Reshaping a minibinder for an IraD/Gp25-like protein

An arginine on a target loop stood out at this site: in the starting model, a binder helix met it with a backbone hydrogen bond, a hydrogen bond from an asparagine and a salt bridge from a glutamate. The target was an IraD/Gp25-like domain-containing protein, and the binder was a 63-residue minibinder. All structures and outcomes here were computed, and nothing was measured.

Target sequence: MNYMVSIEESIKDILITPLGSRVMRPEYGSLLYTLIDRKIDDDFKIKLTRYTAEAISKWEKRVKLKGVRLNECKDNKLSITLLFENYGDLTMELGK

Starting binder: NPPPIALLPYQVENLKELLAIARANGGDFEAAVRSSGASPEDKELYRRVYRDYPDLIAELARQ

Structure prediction before any mutation:
Amino acid sequence: MNYMVSIEESIKDILITPLGSRVMRPEYGSLLYTLIDRKIDDDFKIKLTRYTAEAISKWEKRVKLKGVRLNECKDNKLSITLLFENYGDLTMELGK
Amino acid sequence: NPPPIALLPYQVENLKELLAIARANGGDFEAAVRSSGASPEDKELYRRVYRDYPDLIAELARQ
Repeated sequence: MNYMVSIEESIKDILITPLGSRVMRPEYGSLLYTLIDRKIDDDFKIKLTRYTAEAISKWEKRVKLKGVRLNECKDNKLSITLLFENYGDLTMELGK
Repeated sequence: NPPPIALLPYQVENLKELLAIARANGGDFEAAVRSSGASPEDKELYRRVYRDYPDLIAELARQ
């Protein structure tokens, strides 16, 4: 029985949901929201990859993340491309 | 013919937990939902799945 949202829908929800914001499931989500409006430096890039990989590996088991590419960050939005084993690339925007 | 169900990963885990709570409490799923910390939106979703998708509920209860 296929009862889950699409992989793209699932990943978008995981990444946009602040950790702790789901009362019944506070471990769900990511820390990516802390990176919006930050200067893009080496620390930003390390955290972007780490936070994305940790959240996806914990909650979206149908894919395996290979990498994260930063596309751009402007106008209080963050655009990234997610690279997966055995699934196509996903580009998405996060932010206000 | 109810619309296809589509659950987020955290909603699946919440449903499994609520089913376990209900099983421990005489099968009372509504009591488990009512006393949970889920949002009102999620509570209504869980009630709908429990009411309309018994095969899915049976599958999730086995996990």

That arginine was the target's R25. The binder's first helix lay against it and the nearby R22 and M24, while the preceding binder loop ran along target Y3 to V5. Each mutant was made from, and compared with, the current lead, initially the starting design.

L7F+Y10E+L18P greatly reduced predicted binding. The mutant could not be placed reliably on the target, so its contacts were unknown. In the lead, L7 had formed backbone hydrogen bonds with target Y3 and V5, Y10 had lain against target R22, R25 and Y28, and L18 against target M24. Losing the aromatic ring or putting proline in a helix could each have been costly.

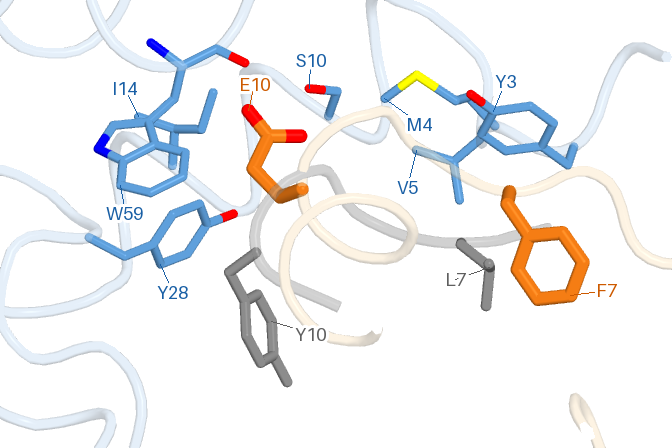
Y10E and L7F laid onto the earlier pose near target Y3, V5 and Y28, with old side chains gray, new ones orange and target residues blue. The close-ups each come from a single predicted structure, whose polar contacts are dashed; the text follows the consensus of the predictions, so the two can differ.

With N14Y+L18W+Q63M, the modelled interaction got weaker, and no dependable pose emerged. N14 and L18 had both rested on target M24, where large rings may have been hard to fit. The hydrogen bonds from N14 to target R25 and from Q63 to target Y3 were also at risk.

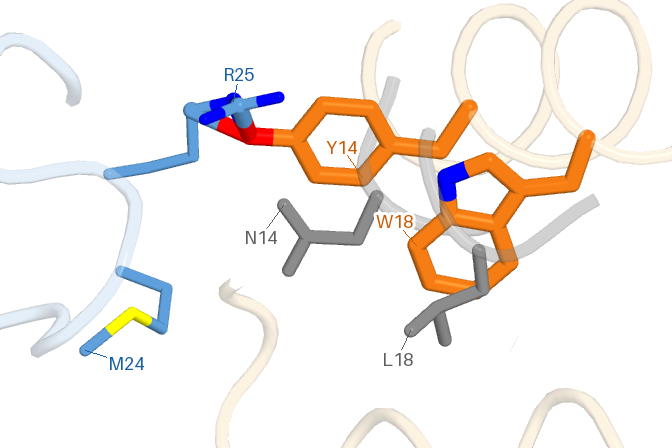
N14Y and L18W beside target M24 and R25.

P9Y+N14Y+A38W was predicted to bind much worse. P9 had nestled against target M4, S10 and W59, while A38 only grazed target M24. Every replacement added aromatic bulk, which suggested crowding, but the model was too uncertain to show it.

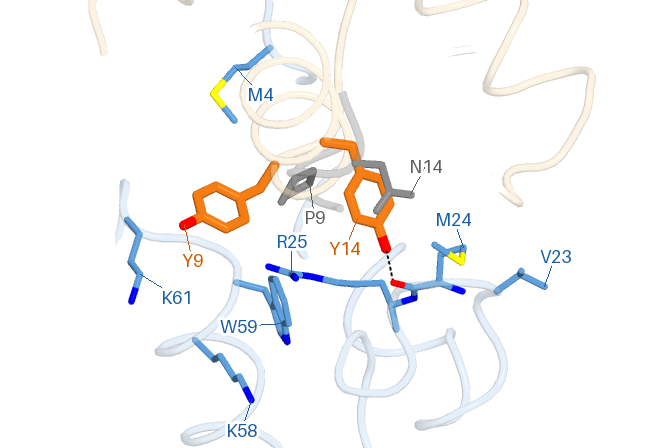
P9Y and N14Y with target M4, M24, R25 and W59.

The predicted effect of I5V+L8K was negative. I5 had contacted target Y3, and L8 had contacted target V5 and D13. A lysine near an aspartate looked chemically reasonable, and without a trustworthy pose the contacts did not explain the loss.

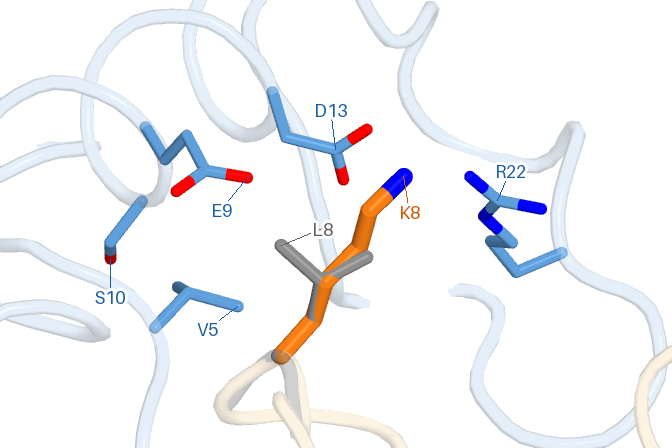
L8K laid onto the earlier pose near target V5, D13 and R22.

E13R+N14Q+L60E was predicted to destabilize the complex severely, and the binder's position became uncertain. E13 and N14 had both hydrogen-bonded to target R25, so the new arginine may have met repulsion there. L60E also put a charge where leucine had covered the ring of target Y3.

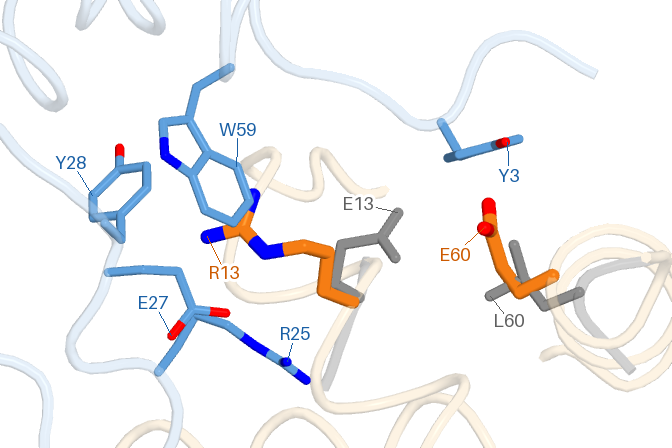
L60E and E13R overlaid on the earlier pose, with target Y3, R25 and W59.

For L7Y+P9I+E17F, the modelled interaction got much weaker, leaving no credible arrangement to inspect. Phenylalanine could not keep E17's salt bridge to target R25, and isoleucine replaced the compact proline ring beside target W59. Either might have mattered, as might the larger side chain at binder position 7.

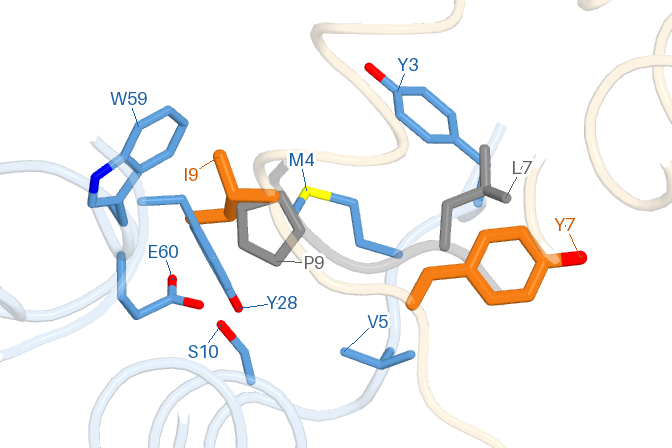
P9I and L7Y laid onto the earlier pose near target Y3, M4, V5 and W59.

L7F+P9R+L56Q reduced predicted binding. No reliable pose was found, but the old contacts offered a possible reason. A long, charged arginine replaced proline in the largely nonpolar spot by target M4 and W59, and a polar glutamine replaced the leucine touching target M1 and Y3.

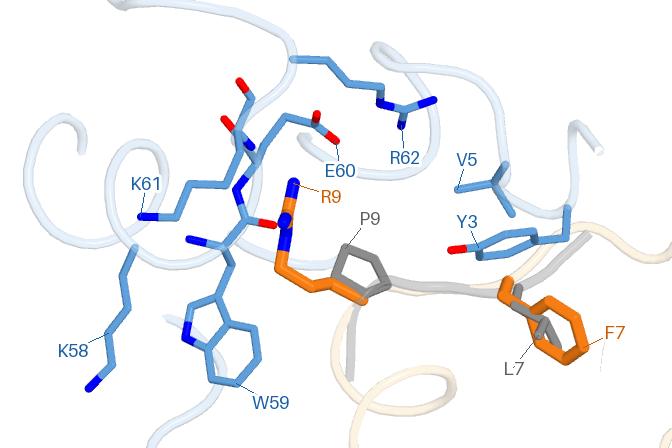
P9R and L7F overlaid on the earlier pose, with target Y3, V5 and W59.

L8I+Y10I+E17G was predicted to bind worse, with its placement unresolved. The new side chains could supply neither Y10's hydrogen bond to target R22 nor E17's salt bridge to target R25. Glycine may also have loosened the helix.

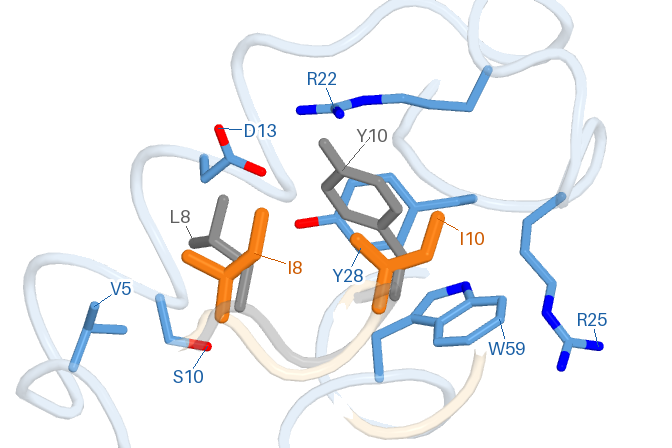
Y10I and L8I among target V5, D13, R22, R25 and Y28.

I5A+L8N+N14I had a negative predicted effect and gave no clear pose. It removed nonpolar surface that had faced target Y3 and V5, along with the amide beside target R25. The separate costs could not be told apart.

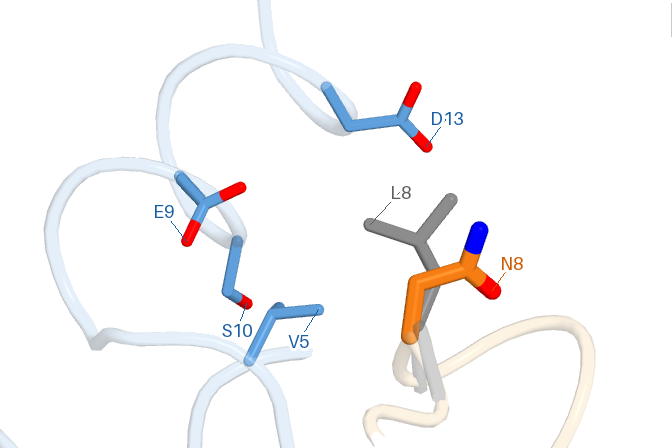
L8N near target V5, E9, S10 and D13.

A6G+L8K+N14D greatly improved predicted binding. K8 kept leucine's contacts with target V5 and D13 and added a salt bridge to that aspartate, despite lying near the positive target R22. D14 stayed against target M24 and turned the hydrogen bond with target R25 into a salt bridge. G6 only brushed the target where alanine had rested on its V5, and Q63 lost its hydrogen bond to target Y3.

The new charge pairs were a plausible source of the gain. Yet L8K had also been in the unfavorable I5V+L8K, so credit belonged to the combination. All three replacements were carried forward in the current lead.

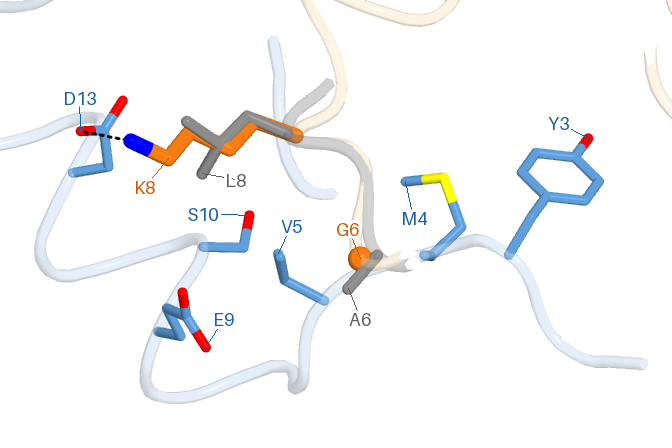
L8K and A6G alongside target Y3, M4, V5 and D13.

Y10F+D14L+Y53F made the modelled interaction much weaker, and the pose became unreliable. Y10F removed the hydroxyl that probably bonded to target R22, and D14L removed the charge paired with target R25. Y53 had made no consistent target contact, though an effect on the binder's fold was possible.

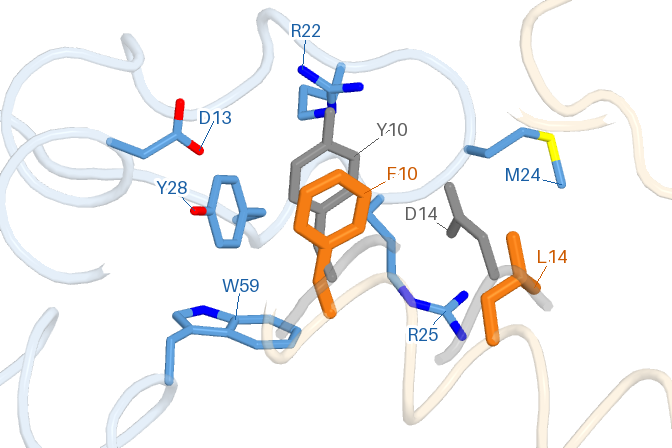
Y10F and D14L with target R22, M24, R25 and Y28.

A38M+Q63I was predicted to destabilize the complex greatly. M38 touched target M24, as A38 had in the current lead, but binder D14, L18 and S36 all lost their packing against that methionine. The longer side chain may have pushed them away. I63 gave up glutamine's faint contact with target Y3.

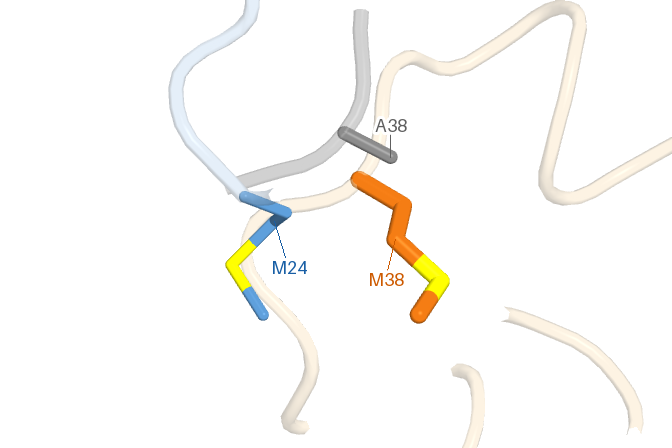
A38M next to target M24.

P4M+L7I left predicted binding essentially unchanged, and neither replacement was kept. Binder position 4 made no lasting contact before or after. I7 retained the hydrogen bonds to target Y3 and V5, as backbone bonds can when a side chain changes. It also packed against target Y3, but binder V12 and L60 stopped doing so, perhaps cancelling any benefit.

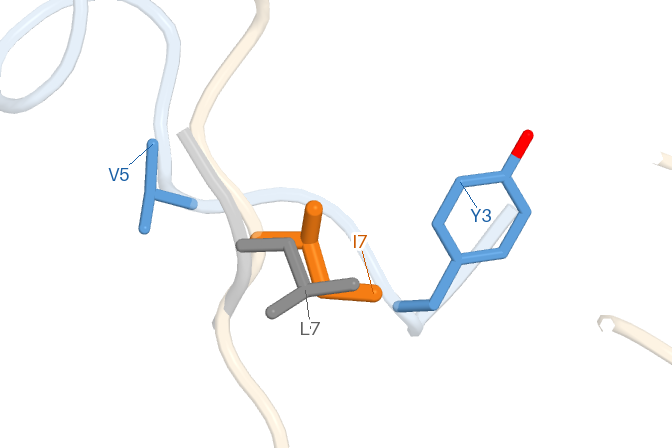
L7I beside target Y3 and V5.

With I5V+E13A, the modelled interaction got stronger. Binder V5 settled against target Y3, which I5 had only skimmed in the current lead. A13 kept the backbone hydrogen bond to target R25 and the contact with target W59, and now also packed against the arginine, suggesting that a small side chain fitted well there. G6 gained a backbone hydrogen bond with target Y3, and Q63 recovered its bond to the same residue.

Both replacements joined the current lead. It now held I5V and L8K, the very pair that had reduced predicted binding in the starting design, so their value evidently depended on the surrounding sequence.

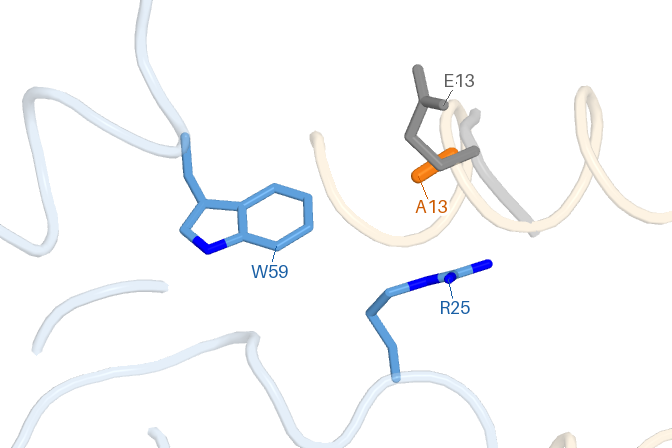
E13A with target R25 and W59.

L7Q+K8H+E17R had a strongly negative predicted effect and produced no convincing pose. Histidine, mostly neutral, was probably a poor substitute in K8's salt bridge to target D13. E17R turned a partner of target R25 into a like charge.

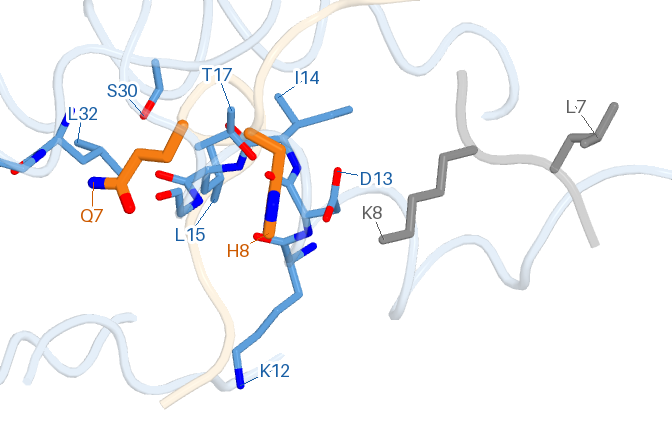
K8H and L7Q laid onto the earlier pose, with target K12, D13 and I14.

E17D+L18I+A38I was predicted to bind far worse. D17 still formed the salt bridge to target R25, but I18 lost leucine's contact with target M24, and I38 hardly reached that residue. Farther away, Y10 came off target R25 and G6 lost its backbone bond with target Y3. K8 no longer lay near target R22, but that relief was evidently not enough. Even conservative replacements seemed able to shift the wider interface.

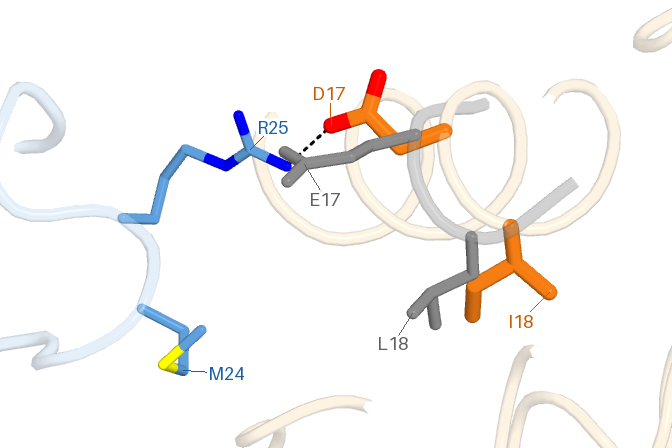
E17D and L18I beside target M24 and R25.

The best design overall was I5V+A6G+L8K+E13A+N14D, which had a confidently modelled interface and was predicted to bind far better than the start.

Final binder: NPPPVGLKPYQVADLKELLAIARANGGDFEAAVRSSGASPEDKELYRRVYRDYPDLIAELARQ

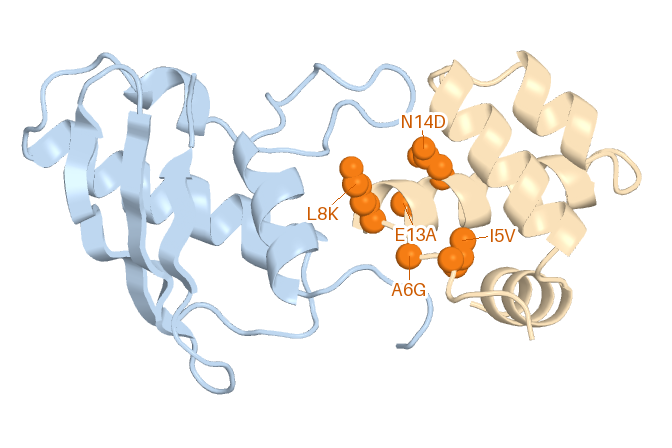
The whole final complex, with the target pale blue, the binder pale orange and side chains that differ from the start as orange spheres.

The predictions favored a binder that matched this target's charges: D14 and E17 against target R25, K8 against target D13, and D42, which formed a salt bridge with target R22 in the final model. They also favored backbone pairing, with G6 bonded to target Y3 and L7 to target Y3 and V5. Isoleucine was tolerated at binder position 7.

For packing, the favored design had compact P9 and A13 by target W59, a tyrosine at position 10 against target R22, R25 and Y28, and L18 and S36 on target M24. Nonpolar binder V5, V12, L56 and L60 surrounded target Y3, with Q63 adding a hydrogen bond.

The predictions disfavored mutants that enlarged binder positions 9 or 38, put bulky or nonpolar residues at 14, replaced Y10 or L18, or set positive charge near target R25. Because every mutant combined replacements, these preferences were inferences from groups of changes, and none was established for a single position.